A binder that lies across β-strands must cover scattered apolar side chains while accommodating the charged groups between them. The site on UPF0201 protein IBX40_06485, from Methanosarcinales, posed this problem, with valine, isoleucine and tryptophan set among glutamates and arginines.

The target sequence was: MITIEVSAPVNPTEDLSKVQAAIENIFIGLEFQFQEREGMKTRLVGSGNHESLIKLHELIRNRKILDTARTNIRLEENIVTFLLNKQAAIVGKVSFPPGDEPLGSIWVEIVAQSPDEAMKVVDWLAPPTEEGTPKFEIEL

The starting nanobody, numbered sequentially rather than by an antibody scheme, was: QLQLVESGGGLVQAGGSLRLSCTASGSTRYMGWFRQGPGKEREFVAVIMALTGKTYYVDSVKGRFTISRDNAKNTLYLQMNSLKSEDTAVYYCAARGDIEYPRLYWGKGTRVTVSS

A model of the two together, with the target as the first chain:
Amino acid sequence: MITIEVSAPVNPTEDLSKVQAAIENIFIGLEFQFQEREGMKTRLVGSGNHESLIKLHELIRNRKILDTARTNIRLEENIVTFLLNKQAAIVGKVSFPPGDEPLGSIWVEIVAQSPDEAMKVVDWLAPPTEEGTPKFEIEL
Amino acid sequence: QLQLVESGGGLVQAGGSLRLSCTASGSTRYMGWFRQGPGKEREFVAVIMALTGKTYYVDSVKGRFTISRDNAKNTLYLQMNSLKSEDTAVYYCAARGDIEYPRLYWGKGTRVTVSS
Repeated sequence: MITIEVSAPVNPTEDLSKVQAAIENIFIGLEFQFQEREGMKTRLVGSGNHESLIKLHELIRNRKILDTARTNIRLEENIVTFLLNKQAAIVGKVSFPPGDEPLGSIWVEIVAQSPDEAMKVVDWLAPPTEEGTPKFEIEL
Repeated sequence: QLQLVESGGGLVQAGGSLRLSCTASGSTRYMGWFRQGPGKEREFVAVIMALTGKTYYVDSVKGRFTISRDNAKNTLYLQMNSLKSEDTAVYYCAARGDIEYPRLYWGKGTRVTVSS
């Protein structure tokens, strides 16, 4: 139904296995590979499907995280995008930075079949809240 | 600013084939095709992830359309086979840049008309 790509830079001073562990603290079932392109830093890239998001879904279930997540998750056409703080992920925390960070962020891109399906993903991850309590919960 | 130029549209009979091209002016993280049929909303067709090369298609074109990319030329292709009248649309190339929080960039589109 959907496909996801999760990536993060691996800087020369960073340990690949620690960057991968940071991603795996937040996502499950990703198929990893390295990517190098002209003019770009080495990136660790994981690909998966909606099952890969189950851990993130659980991790953002928090009054403050739900509201922040909904504000920071972008929807454009059938595509959902957001950044996660790479350093926070190393210690198992979900944090949405305002922009890319000096050592880079975890980039998440989710492609759905339609804008409606993409909105369902957003509503499933971070439904609208009232005083931090989700107004509804849906199944993906 | 990322610029996208499509080409390859035209008139083709049902069952026929057509190949679309899109050249990007710079590096992309994501390239894909969208289309807008007469009186319809723009819809997703296919994407190729620049980092993994993984492809993803809307269900209605699976098995008929093939997306591919020539990284050396920054050029995206859409091979469209077994065309149907419902494939009639303006086809748009879209791409996401490789800078922080990039928006989707769009070409001007190329028209494909499939006659019965």

All structures and outcomes were computed predictions, and binding was never measured. Each step made swaps in the baseline, the best nanobody so far.

Step 1, T28Y+L51N, replaced a threonine without steady contacts and a leucine that lay against target E5, Q35 and V45. A large predicted loss followed. No reliable complex emerged, leaving the cause unresolved.

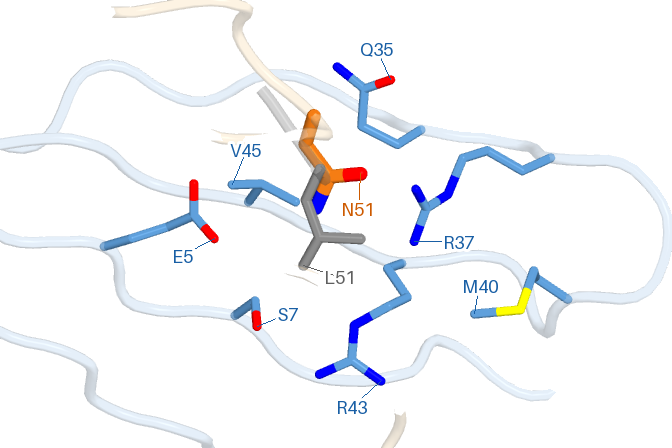
L51N near target E5, Q35 and V45, with the old side chain gray, the new one orange and target residues blue. Only one of the repeated predictions is pictured each time, with dashes for its possible hydrogen bonds; the description keeps to bonds found in a majority of the models.

In step 2, L51Q+R96Y altered the same leucine and an arginine salt-bridged to target E76. The variant was predicted to bind far worse and could not be placed confidently. Losing either apolar cover or the charge pair might have been responsible.

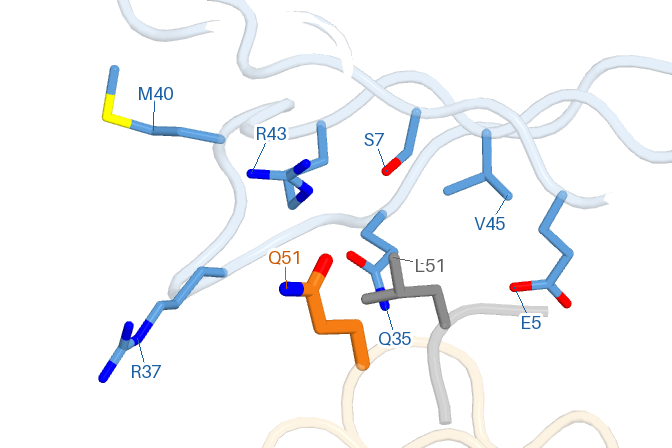
L51Q beside target E5, Q35 and V45.

R29E+E100Y came next. Binder R29 had rested on target W107 and E109, near the like-charged R43, while E100 had no steady partner. The pair was predicted to be strongly deleterious. E29 only grazed target R43, Y100 met L83, and several contacts elsewhere disappeared, without clearly explaining so large a drop.

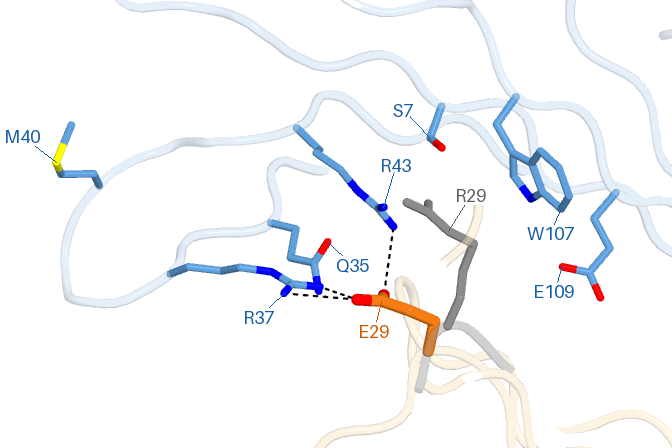
R29E near target R43, W107 and E109.

Step 4, Y101I+L104N, changed a tyrosine touching target L83 and a leucine touching E76 and I79. Affinity was expected to fall sharply. The binding geometry became uncertain, possibly because asparagine covers I79 poorly, although neither swap was isolated.

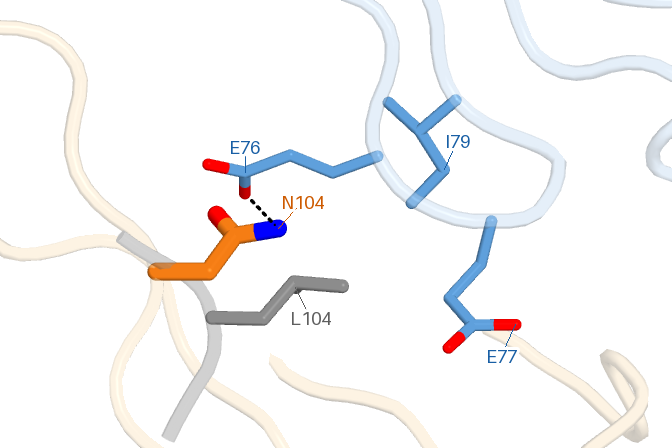
L104N with target E76, E77 and I79.

Step 5 introduced Y56H+E100D. Unlike the unengaged E100, binder Y56 had nestled among target M1 to T3 and V111 to Q113, hydrogen-bonding to both stretches. The design was predicted to bind worse. H56 bonded to target T3 and Q113 but lost the packing, suggesting that polar contacts alone were insufficient.

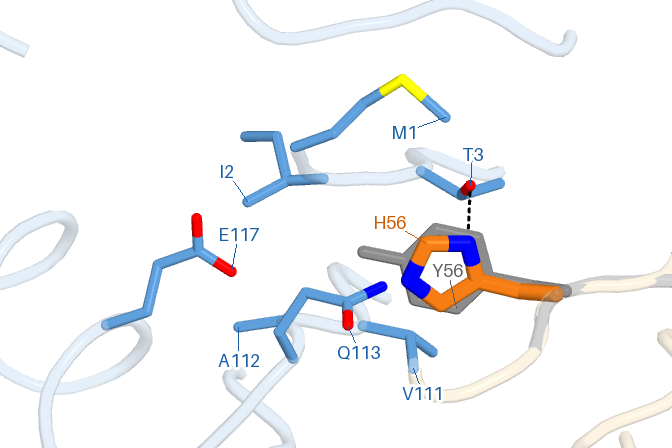
Y56H among target M1, T3, V111 and Q113.

Y56M+Y101H, step 6, exchanged that tyrosine and the one on target L83. The result was a predicted loss. M56 kept most of the packing but no hydrogen bonds, and H101 disengaged. Position 56 may have needed both ring and hydroxyl.

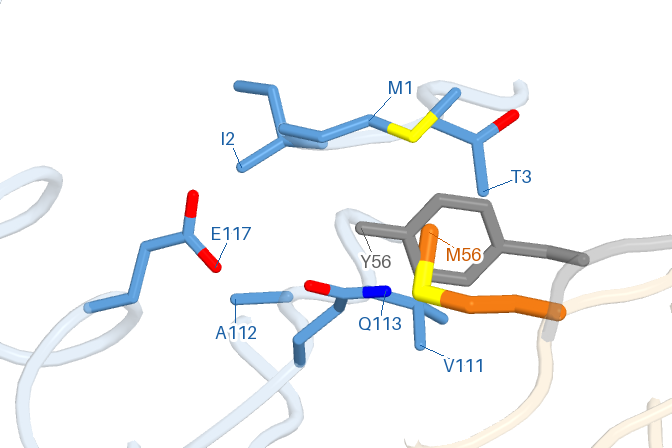
Y56M among target I2, T3, V111 and Q113.

In step 7, Y30R+D98L replaced a ring resting on target I79 and an aspartate with no lasting contact. Much weaker binding was predicted, with no dependable geometry. A charge beside the apolar I79 was one plausible cause.

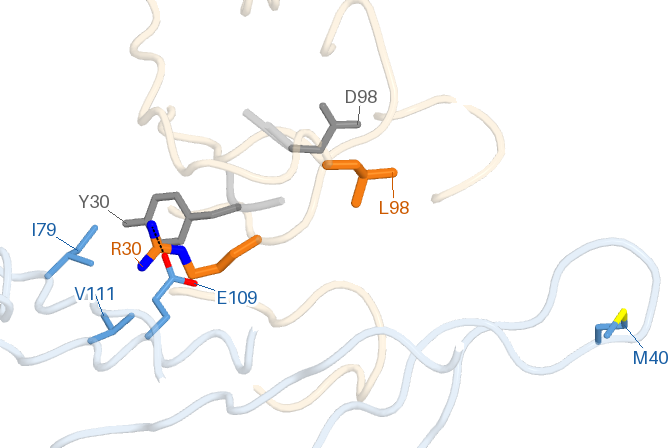
Y30R+D98L with target M40, I79, E109 and V111.

Step 8, M49H+L51K, changed two residues lying against target E5, the methionine also reaching V111. The swaps were expected to reduce affinity greatly. The complex was too uncertain to interpret, though this patch may have preferred apolar partners despite its glutamate.

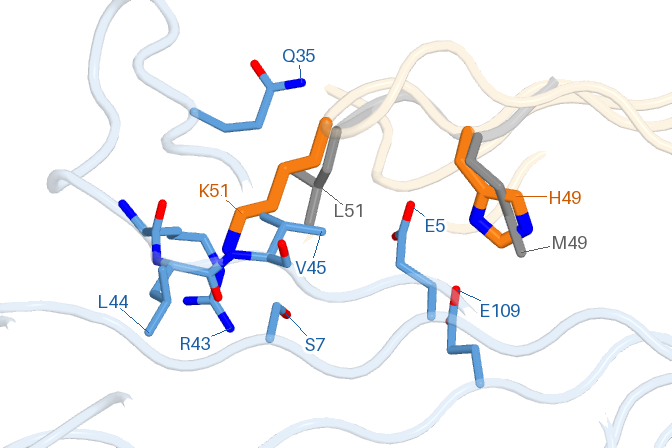
M49H+L51K laid onto the earlier design's pose, near target E5, Q35 and V45.

Step 9 made Y30L+M49L, where Y30 had touched target I79 and M49 had touched E5 and V111. This variant was predicted to bind better and became the baseline. L30 retained I79, L49 retained E5, and binder R96 gained contacts with target T81 and E109. The compact leucines perhaps let the arginine settle, but their contributions were not separated.

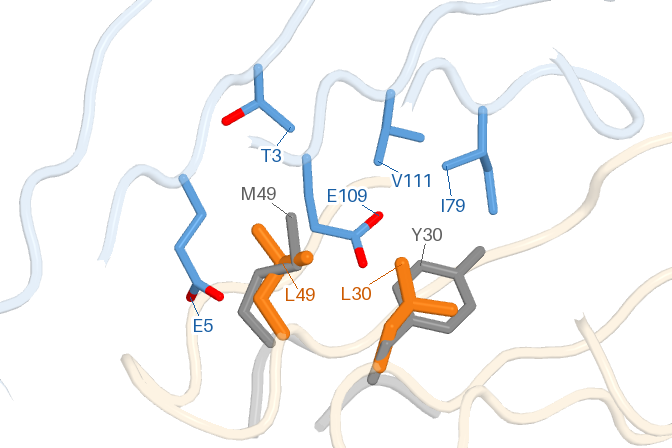
Y30L+M49L facing target E5, I79 and V111.

In step 10, D98S+E100A removed two acids, the first skimming target R37 and M40, the second now lying on W107. The change was predicted to be neutral and was not kept. Neither new residue held a contact, so both acids appeared dispensable.

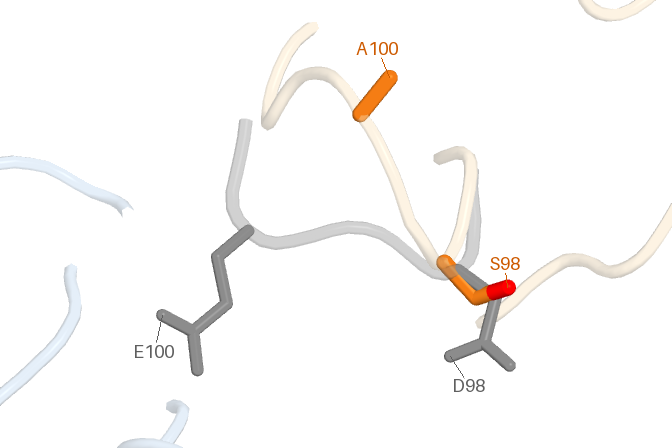
D98S+E100A with the old binder laid onto the new pose and no target residue close enough to draw.

Step 11 was R96S+R103D. Binder R96 by then formed salt bridges with target E76 and E109 and a hydrogen bond to T81, whereas R103 merely brushed E76. The predicted loss was large. S96 managed a hydrogen bond to E109, and D103 grazed target R74. Removing positive charge from between the glutamates probably mattered most.

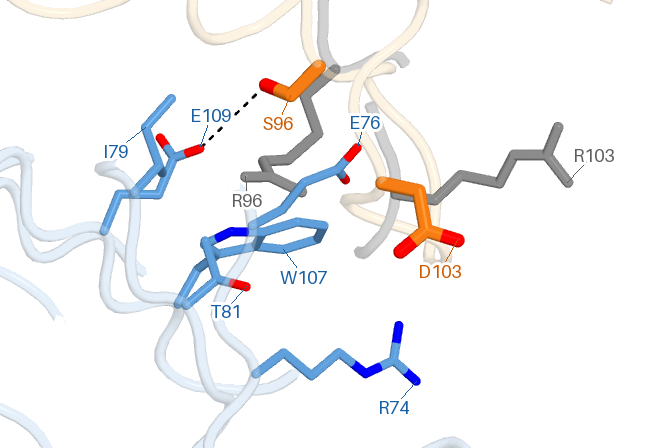
R96S+R103D near target R74, E76, T81 and E109.

R29E+R103S, step 12, replaced the arginine on target W107, near R43, and the one brushing E76. Predicted binding was essentially unchanged, and the baseline stood. E29 paired with target R37 and binder E100 with R43, but R96 lost its bridge to E76, so the changes may have cancelled.

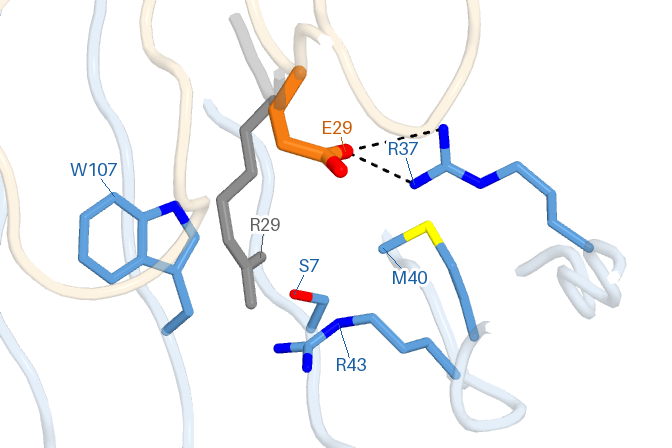
R29E near target R37, R43 and W107.

Step 13, Y56L+R96W, altered the tyrosine spanning target M1 and Q113 and the arginine between E76 and E109. It was predicted to be severely deleterious. L56 reached only target V111, while W96 lay on I79 and T81. Apolar contact seemingly could not replace the lost polar bonds.

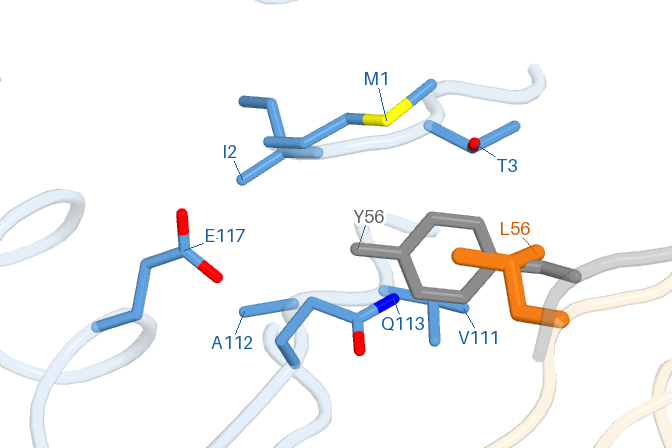
Y56L beside target M1, V111 and Q113.

In step 14, R29H+R103K revisited the arginines at target W107 and E76. Little change in affinity was expected, and neither swap was retained. H29 had no steady contact and K103 hardly reached E76, consistent with both positions being peripheral.

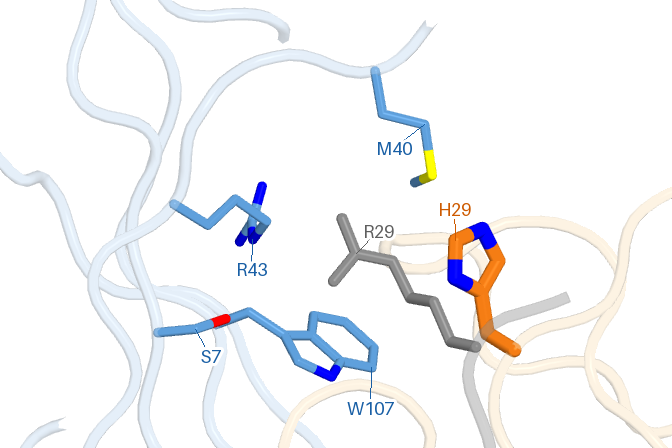
R29H near target R43 and W107.

Step 15, R29V+Y56L, changed the residue on target W107 and the tyrosine bonded to M1 and Q113. The variant was predicted to bind worse. V29 still touched W107, but L56 held only target V111 and A112. Given the apparent tolerance at position 29, Y56L was the likelier cause.

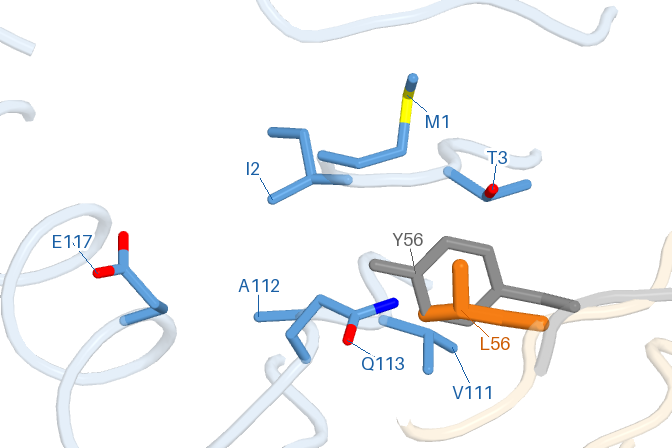
Y56L with target M1, V111, A112 and Q113.

T52L+R96D followed in step 16. Binder T52 had hydrogen-bonded to target E5 and touched V45, and R96 had bridged E76 and E109. A steep loss was predicted. L52 settled on target Q33 and V45, while D96 sat close to E109, where repulsion probably replaced attraction.

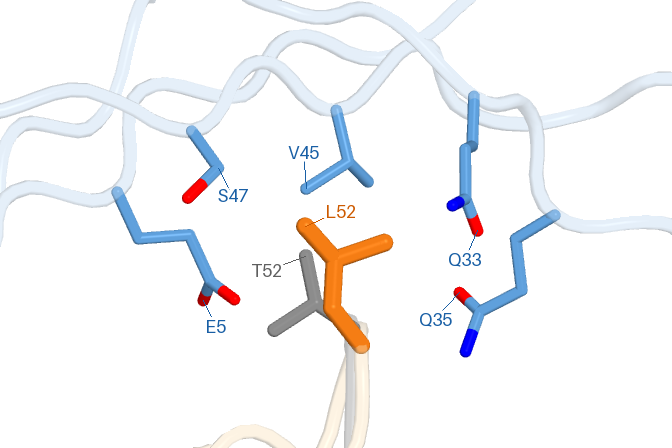
T52L near target E5, Q33 and V45.

Step 17, T52Y+D98N, exchanged the same threonine and the aspartate skimming target R37 and M40. The pair was expected to enhance affinity and was carried forward. Y52 lay against target Q35, the backbone of binder A50 bonded to E5, and L51 shifted from V45 to R37. Since N98 scarcely reached target M40, a rearrangement around the tyrosine seemed the likelier explanation, although Y52 was never tested alone.

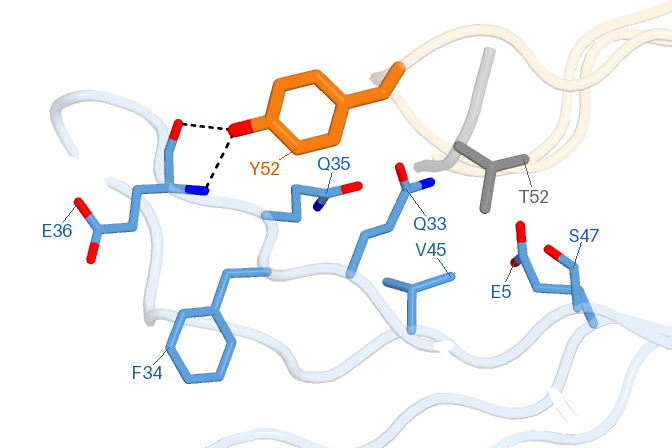
T52Y beside target E5, Q35 and V45.

In step 18, L49Y+E100R replaced a leucine on target T3 and E5 and a glutamate against target D100. The swaps were predicted to be deleterious. Y49 kept only E5, R100 made marginal contact, and both the A50 hydrogen bond and the L30 contact with target I79 vanished. The larger ring may have displaced its neighbours.

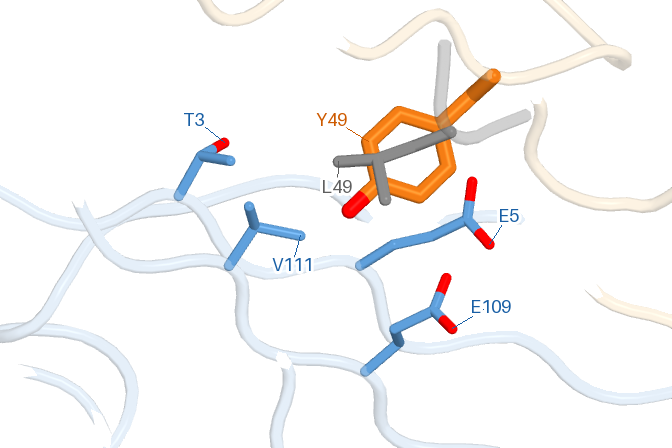
L49Y near target T3, E5 and V111.

The best design overall carried Y30L+M49L+T52Y+D98N. It had a confidently modelled interface and was predicted to bind far better than the starting nanobody.

Its sequence was: QLQLVESGGGLVQAGGSLRLSCTASGSTRLMGWFRQGPGKEREFVAVILALYGKTYYVDSVKGRFTISRDNAKNTLYLQMNSLKSEDTAVYYCAARGNIEYPRLYWGKGTRVTVSS

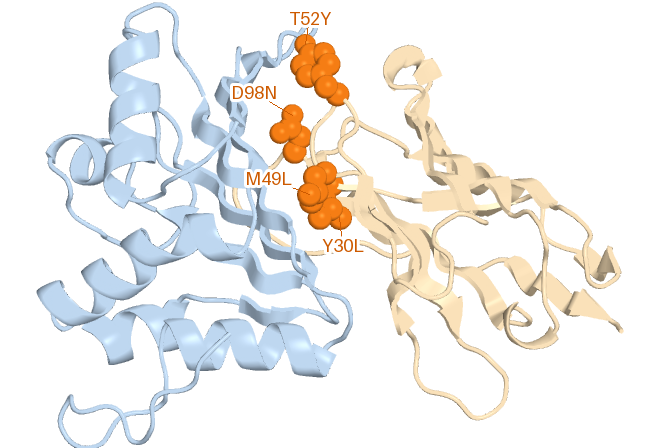
The final complex, with the target pale blue, the binder pale orange and side chains differing from the start as orange spheres.

Because swaps came in pairs, preferences at single positions remained inferences. The predictions favored two anchors on the binder: tyrosine at 56, combining packing with hydrogen bonds to target M1 and Q113, and arginine at 96, complementing target E76, T81 and E109. Around these they favored leucines at 30, 49, 51 and 104, and tyrosine at 52 against target Q35. Binder positions 29, 98, 100 and 103 tolerated some changes. The predictions argued against replacing either anchor, putting polar or charged side chains at 30, 51 or 104, or placing a ring at 49.